# A nanobody against a bacterial plasmid stabilization protein

The starting design is a 114-residue nanobody (VHH) modelled against a bacterial plasmid stabilization protein. Every structure here is a prediction, and each verdict on binding is computed from such a structure rather than measured.

Target sequence: MYKIIFTNASFKDIEKLDKKIRGKIITELTSLSRSPLDFKRDIKKLKGVDKNIYRLRVGEFRIIYFLSDIKLIVLRIIDRKDLVKIINAMKLN

Starting nanobody: DVQLQESGGGLVQAGGSLRLSCAASGSLLDASIVGWWRQAPGKEREFVARIIFSAITDLADSVKGRFTISIDSAENTLALQMNRLKPEDTAVYYCFAYYKSDYWGQGTQVTVSS

A model of the two together, with the target as the first chain:
């Protein structure tokens, strides 16, 4: 079972969300922490980076995280449109 | 609007080191991407190093093992430590940050002599 860690950025991200969405995300993260390598969920690996960064889909939101040792580190919680822009920005030189 | 200002460029002999710094008016830890790009005369601008989501470091193959990128959160500066410099590293180096749009610094010249 992985320990869920929020960064300062992801903590700010989740605090901005309304109570119902925040609760749903916490529930999904808790479930993910029990079986983080079961890719039958709404999980995809982010392409274009060397490290294994994943995103979990919860409604219109994407939880960006990676696994380090026994930690599930939540990097950001952003909406789908913002993630598309970030991926595109990484591909532009 | 975020403003980025590079410093630390200059002339250095091959094999030497330089440390570039980029001061930002917005919190670098809140940027989705921060990094360094460079452009040599007559060439396209190319990726050098970046930090993604304040946690994941990505380096161009040509600089791996020689360059190190870091954020000083207390000073809110992005640094590029460049070791074992080669003449091929000669370029204008640009600080870059992405929040919801692209922000570029004005660039700082690095010249590596033989």
């Amino acid at each position: 079972m992985y320990k869920i860690i929020f960064t300062n950025a992801s903590f700010k991200d989740i605090e901005k969300l309304d109570k119902k969405i925040r609760g749903k995300i916490i529930t999904e993260l808790t479930s993910l922490s029990r079986s983080p390598l079961d890719f039958k969920r709404d999980i995809k690996k982010l392409k274009g980076v060397d490290k294994n960064i994943y995103r979990l889909r919860v409604g219109e939101f994407r939880i960006i995280y990676f696994l380090s040792d026994i930690k599930l580190i939540v990097l950001r919680i952003i909406d789908r449109k913002d993630l598309v822009k970030i991926i595109n920005a990484m591909k532009l030189n | 609007d975020v403003q980025l200002q590079e410093s630390g460029g200059g002339l250095v002999q091959a094999g030497g080191s330089l440390r570039l710094s980029c001061a930002a008016s917005g919190s670098l830890l809140d940027a989705s991407i921060v990094g360094w790009w460079r452009q040599a005369p007559g060439k396209e601008r190319e990726f050098v190093a970046r930090i993604i989501f304040s946690a994941i470091t990505d380096l161009a193959d040509s600089v791996k093992g020689r360059f190190t990128i870091s954020i000083d959160s207390a000073e809110n500066t992005l640094a590029l430590q460049m070791n074992r410099l080669k003449p091929e590293d000669t370029a204008v180096y640009y600080c870059f940050a992405y929040y919801k749009s692209d922000y570029w610094g004005q660039g700082t010249q690095v010249t590596v002599s033989s």

Residues are numbered sequentially along each chain, without an antibody numbering scheme. All edits are in the binder.

At the start, the binder's CDR2 lies across a largely hydrophobic surface: F53 touches target I64, L75, R76 and I86, while I56 meets target K51, I53 and F66. Binder S32, I33 and Y98 sit along the target helix carrying I86, A89 and M90. Binder R50 hydrogen-bonds to the target backbone, and binder D30 forms a salt bridge with target K12.

## CDR1 and its neighbours

Trial 1 combines L29D and Y98R and is predicted to be advantageous over the start. Binder L29 only grazes target A9, whereas the aspartate rests against target N8 and hydrogen-bonds to it. At binder position 98, tyrosine lies on target K85, I86 and A89; arginine keeps A89 and reaches the backbone of K91. The pose also shifts, bringing binder F53 onto target M90. Both new side chains supply polar contacts, but neither can take sole credit. The pair becomes the running best.

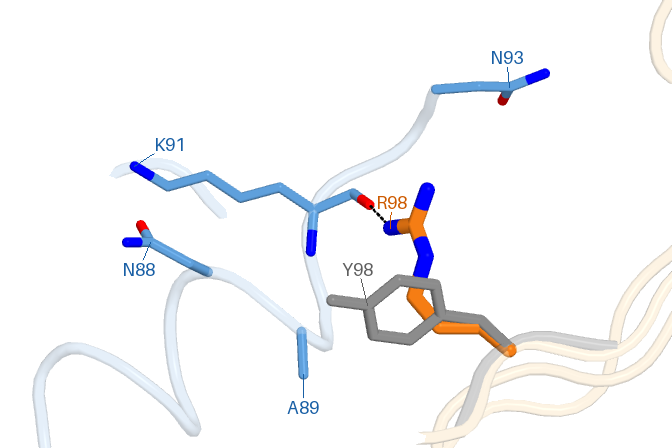
Y98R near target N88, A89, K91 and N93, with the old binder laid onto the new pose; in the close-ups, old side chains are gray, new ones orange and target residues blue. Dashes in these pictures mark polar contacts in a single prediction; the description keeps to bonds found in a majority of the models.

Trial 2, D29Y with R50F, is predicted to be severely damaging. In the running best, binder D29 bonds to target N8 and binder R50 rests on target L92. With aromatic rings replacing both charges, the model cannot place the nanobody reliably, and the blame cannot be divided.

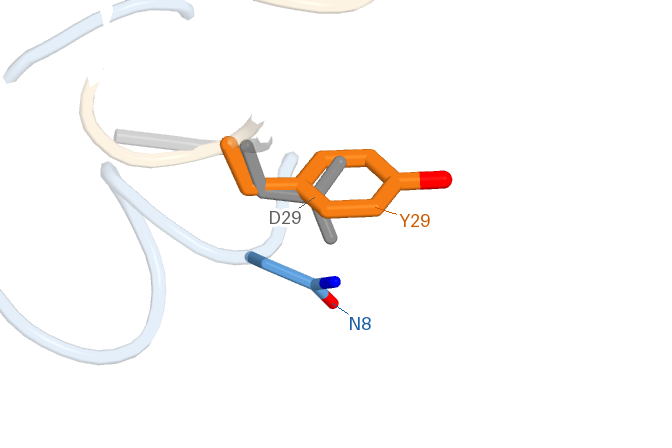
D29Y beside target N8, with the variant laid onto the earlier pose.

## The target's hydrophobic face and adjoining helix

F53I, alone in trial 3, is predicted to be highly damaging. The binder's phenylalanine spans target L75, R76, I86 and M90, bridging a strand and a helix. Isoleucine yields no dependable complex, which suggests that hydrophobicity is insufficient without the ring's reach and flat shape.

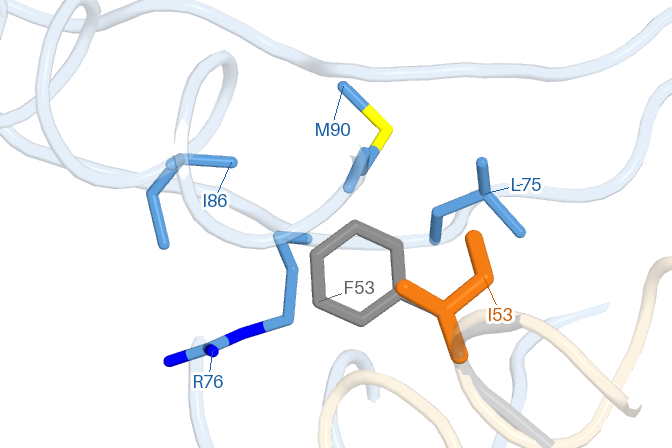
F53I among target L75, R76, I86 and M90, with the variant laid onto the earlier pose.

Trial 4 pairs S32W with F53I, and the prediction is again severe damage. Binder S32 touches target A89 and bonds to its backbone, but the variant has no trustworthy pose. Since F53I does this alone, little can be learned about the tryptophan.

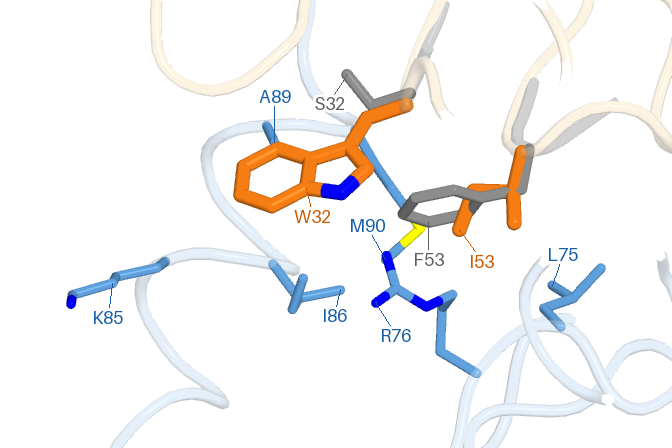
F53I and S32W near target L75, R76, K85, I86, A89 and M90.

In trial 5, S32I is predicted to be strongly advantageous. The binder gives up serine's hydrogen bond for nonpolar contact with target A89 and M90, while binder R98 picks up a bond to the A89 backbone. Isoleucine probably covers this greasy helix surface better, with arginine supplying the polar partner. The edit joins the running best.

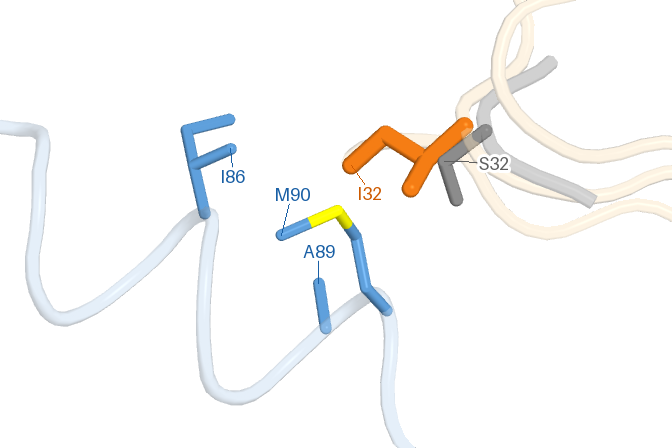
S32I against target I86, A89 and M90.

## Contacts across the three loops

Trial 6 brings together I56W, D58Q and R98M, a set predicted to be very damaging. Beforehand, binder I56 sits against target K51, I53, F66 and L75, binder D58 forms a salt bridge with K51, and binder R98 bonds to the helix end. No credible pose remains. Crowding at 56 and the loss of either polar interaction are all possible causes.

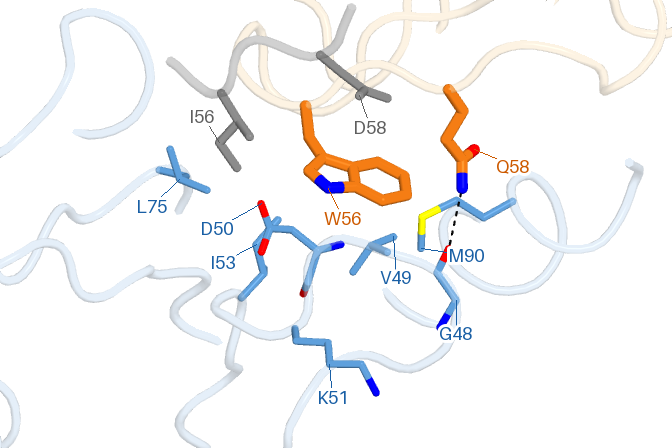
I56W and D58Q near target V49, D50, K51, I53, L75 and M90.

For trial 7, D29L, I33V and S101G together are predicted to be heavily damaging. Binder L29 still touches target N8 but cannot hydrogen-bond through its side chain. At binder position 33, contact moves from target M90 to L92, and position 101 has no steady partner before or after. The lost bond and lost M90 contact are both plausible costs.

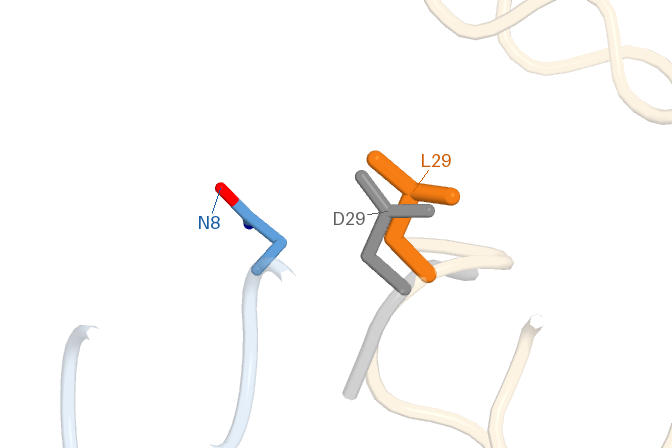
D29L beside target N8.

Trial 8 restores the starting tyrosine with R98Y, which is predicted to be seriously damaging. The binder loses an arginine that bonds to the backbone of target A89 and K91, and its placement becomes uncertain. Arginine probably suits the exposed carbonyls at this helix end, as it offers both hydrogen-bond donors and positive charge.

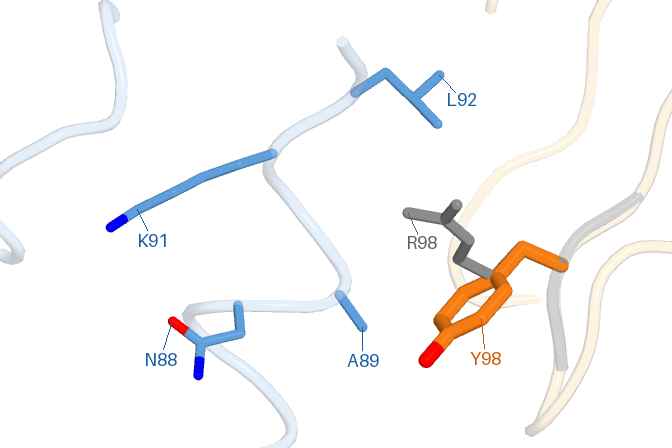
R98Y near target N88, A89, K91 and L92, with the variant laid onto the earlier pose.

I56V, in trial 9, is predicted to be advantageous. Valine retains isoleucine's contacts with target K51, I53, F66 and L75. Elsewhere, binder T57 gains a backbone hydrogen bond to K51, binder R50 bonds to the target's M90 backbone, and framework F47 meets target L92. Removing one carbon may let the loop settle closer. Valine is carried forward.

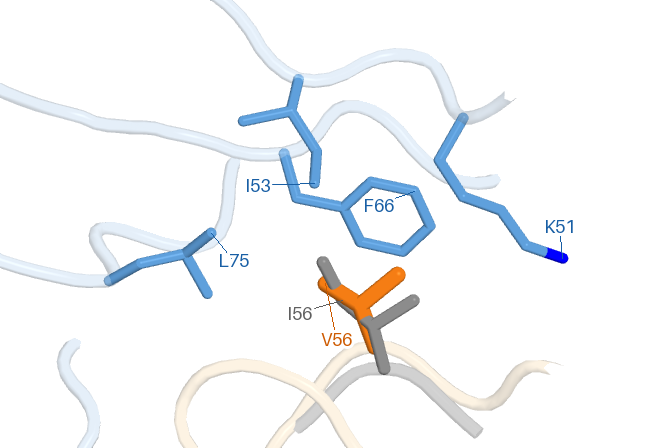
I56V against target K51, I53, F66 and L75.

Trial 10 reverses a charge with R98E and is predicted to be severely damaging. The model finds no reliable arrangement for the complex. Glutamate cannot donate the binder arginine's bonds to target A89 and K91, and its negative charge should sit poorly beside carbonyl oxygens.

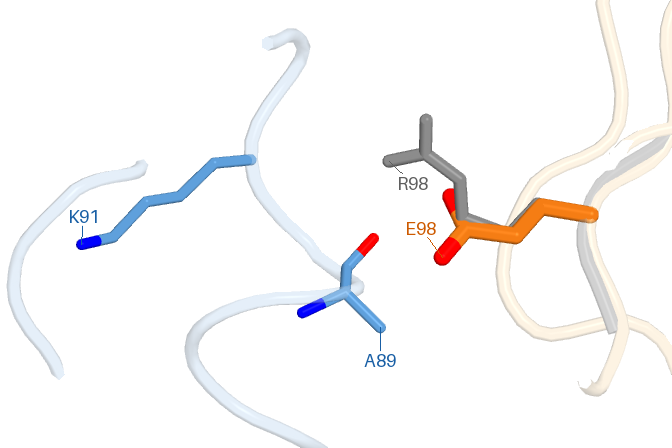
R98E near target A89 and K91, with the variant laid onto the earlier pose.

The prediction for trial 11, A55P with T57R, is heavy damage. Proline makes firmer contact with target I73 than the binder's alanine does, and arginine preserves the backbone bond to target K51. However, binder V56 leaves target I53 and binder D29 no longer rests against target N8. Proline may distort the loop, or arginine may be unwelcome near a lysine; the trial does not separate them.

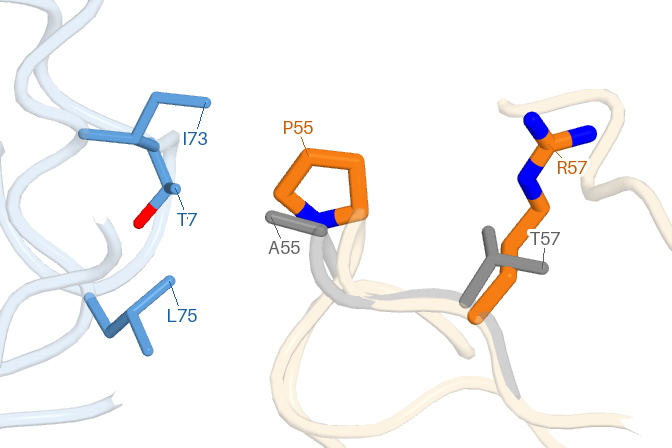
A55P and T57R, with target T7, I73 and L75.

S101G alone, in trial 12, is predicted to be tolerated, with essentially no change. Neither serine nor glycine at this binder position holds a steady target contact, so the running best keeps serine. This suggests that the damage in trial 7 comes from the CDR1 edits.

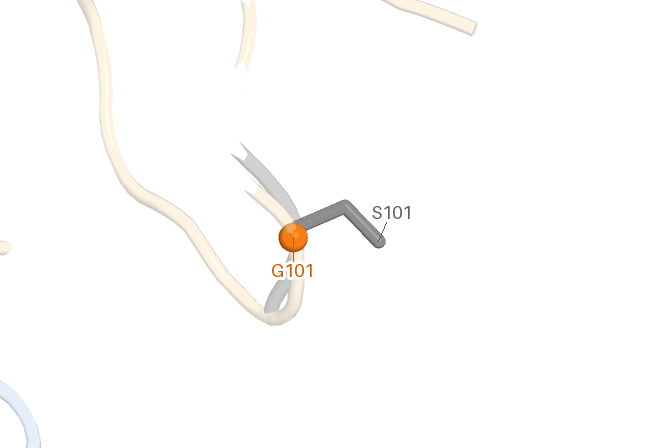
S101G, with no target residue close enough to be drawn.

## The rim and the CDR2 contacts

Trial 13 makes the edits D30Y, I33S and I52L, together predicted to be advantageous. Binder position 30 trades its salt bridge with target K12 for a ring lying against A9 and K12, whose long side chain offers nonpolar surface. Binder S33 drops the contact with target M90, and binder I32 moves from M90 to I86. Binder position 52 stays at the fringe of the interface. The tyrosine is an appealing explanation, but it is not tested alone. All three edits enter the running best.

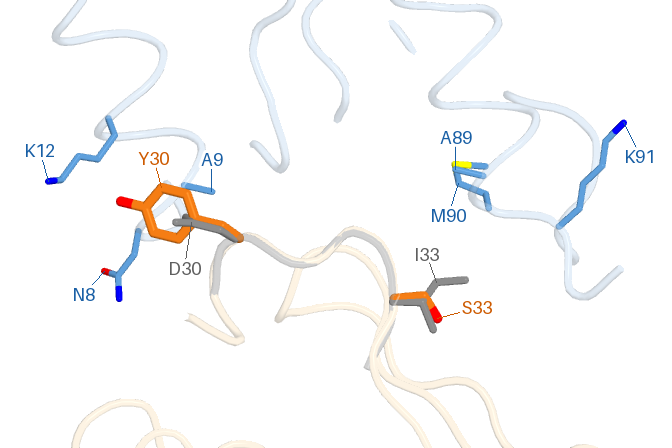
D30Y and I33S, with target N8, A9, K12, A89, M90 and K91.

In trial 14, R50Y is predicted to be highly damaging. Tyrosine still touches target L92 but loses the arginine's bond to the M90 backbone. New contacts from binder L52 and a salt bridge between binder D58 and target K51 do not compensate. The backbone bond, or the positive charge, appears to matter more.

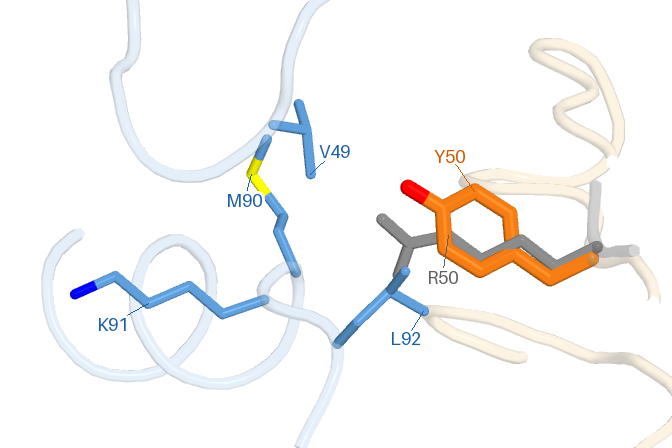
R50Y near target V49, M90, K91 and L92.

Trial 15 shortens a side chain with V56A, which is predicted to be severely damaging. The binder's valine covers target K51, I53, F66 and L75, while alanine leaves no convincing pose. Taken with trial 9, this suggests a narrow size preference, in which a lone methyl group underfills the site.

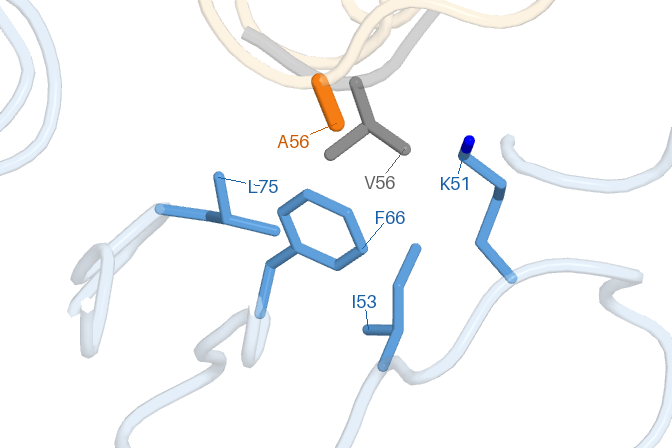
V56A near target K51, I53, F66 and L75.

With F53N, trial 16 is predicted to be very damaging. The binder's asparagine abandons target L75, R76, I86 and M90 and merely brushes target I4 and T30 in a different pose. Binder I32 also loses target I86. A small polar amide seems unable to hold the surface that the ring covers.

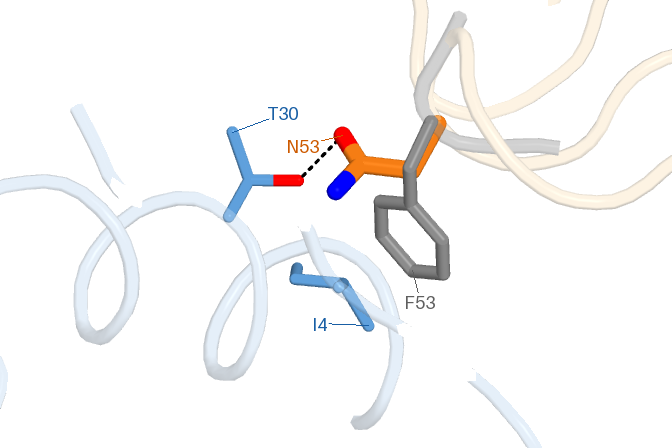
F53N near target I4 and T30, with the old binder laid onto the new pose.

Y30E, T57N and D58P make up trial 17 and are jointly predicted to be heavily damaging. Glutamate replaces the binder's ring contacts with a salt bridge to target K12. Binder position 57 loses its backbone bond to target K51, while the neighbouring proline touches target D50 and K51. Binder R50 gains a salt bridge to D50, but binder D29 and I32 lose target N8 and I86 respectively. The added charge pairs apparently fail to offset these losses, and no single edit can be blamed.

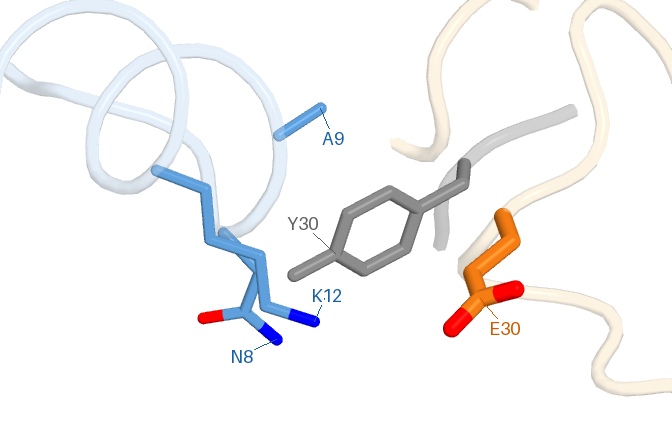
Y30E near target N8, A9 and K12.

Trial 18 introduces F53P and is predicted to be severely damaging. With the binder's ring gone from target L75, R76, I86 and M90, the complex cannot be modelled with confidence. Proline lacks phenylalanine's reach and may also constrain the loop.

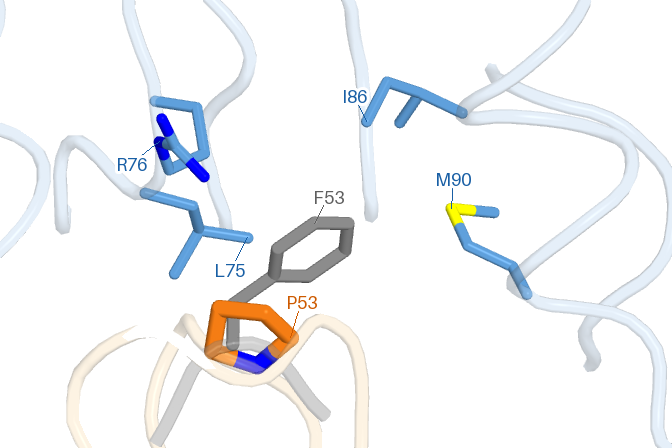
F53P near target L75, R76, I86 and M90, with the variant laid onto the earlier pose.

## The whole interface

The overall best is the design from trial 13, carrying L29D, D30Y, S32I, I33S, I52L, I56V and Y98R. Its modelled interface is confident, and it is predicted to bind far better than the start.

Final nanobody: DVQLQESGGGLVQAGGSLRLSCAASGSLDYAISVGWWRQAPGKEREFVARILFSAVTDLADSVKGRFTISIDSAENTLALQMNRLKPEDTAVYYCFARYKSDYWGQGTQVTVSS

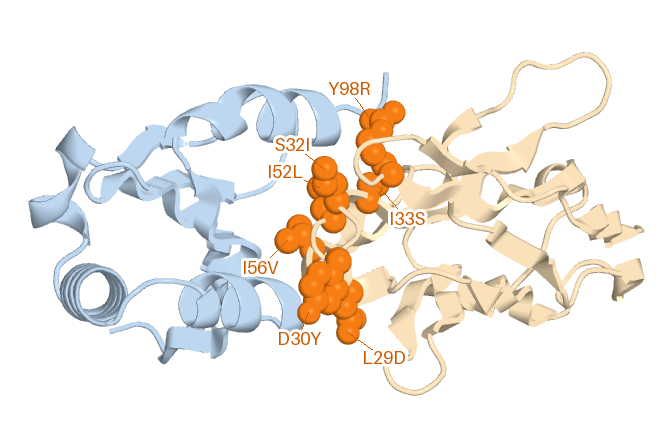
The final complex, with the target pale blue, the binder pale orange and side chains that differ from the start as orange spheres.

The predictions favor a well-fitted hydrophobic core: phenylalanine at binder position 53 across target L75, R76, I86 and M90, valine at 56 against target K51, I53, F66 and L75, and isoleucine at 32 on target I86 and A89. They also favor arginines at binder positions 50 and 98, bonding to the target backbone from A89 to K91. At the rim, binder D29 beside target N8 and binder Y30 on target A9 and K12 are worth keeping, although their support comes only from combined edits.

In the binder, the models argue against replacing the ring at 53 with a smaller side chain, shrinking 56 to alanine, putting tyrosine at 50 or 98, or making 98 acidic. Sets of edits that put proline in CDR2 also fare poorly, and an extra salt bridge is no predicted substitute for close packing and backbone hydrogen bonds.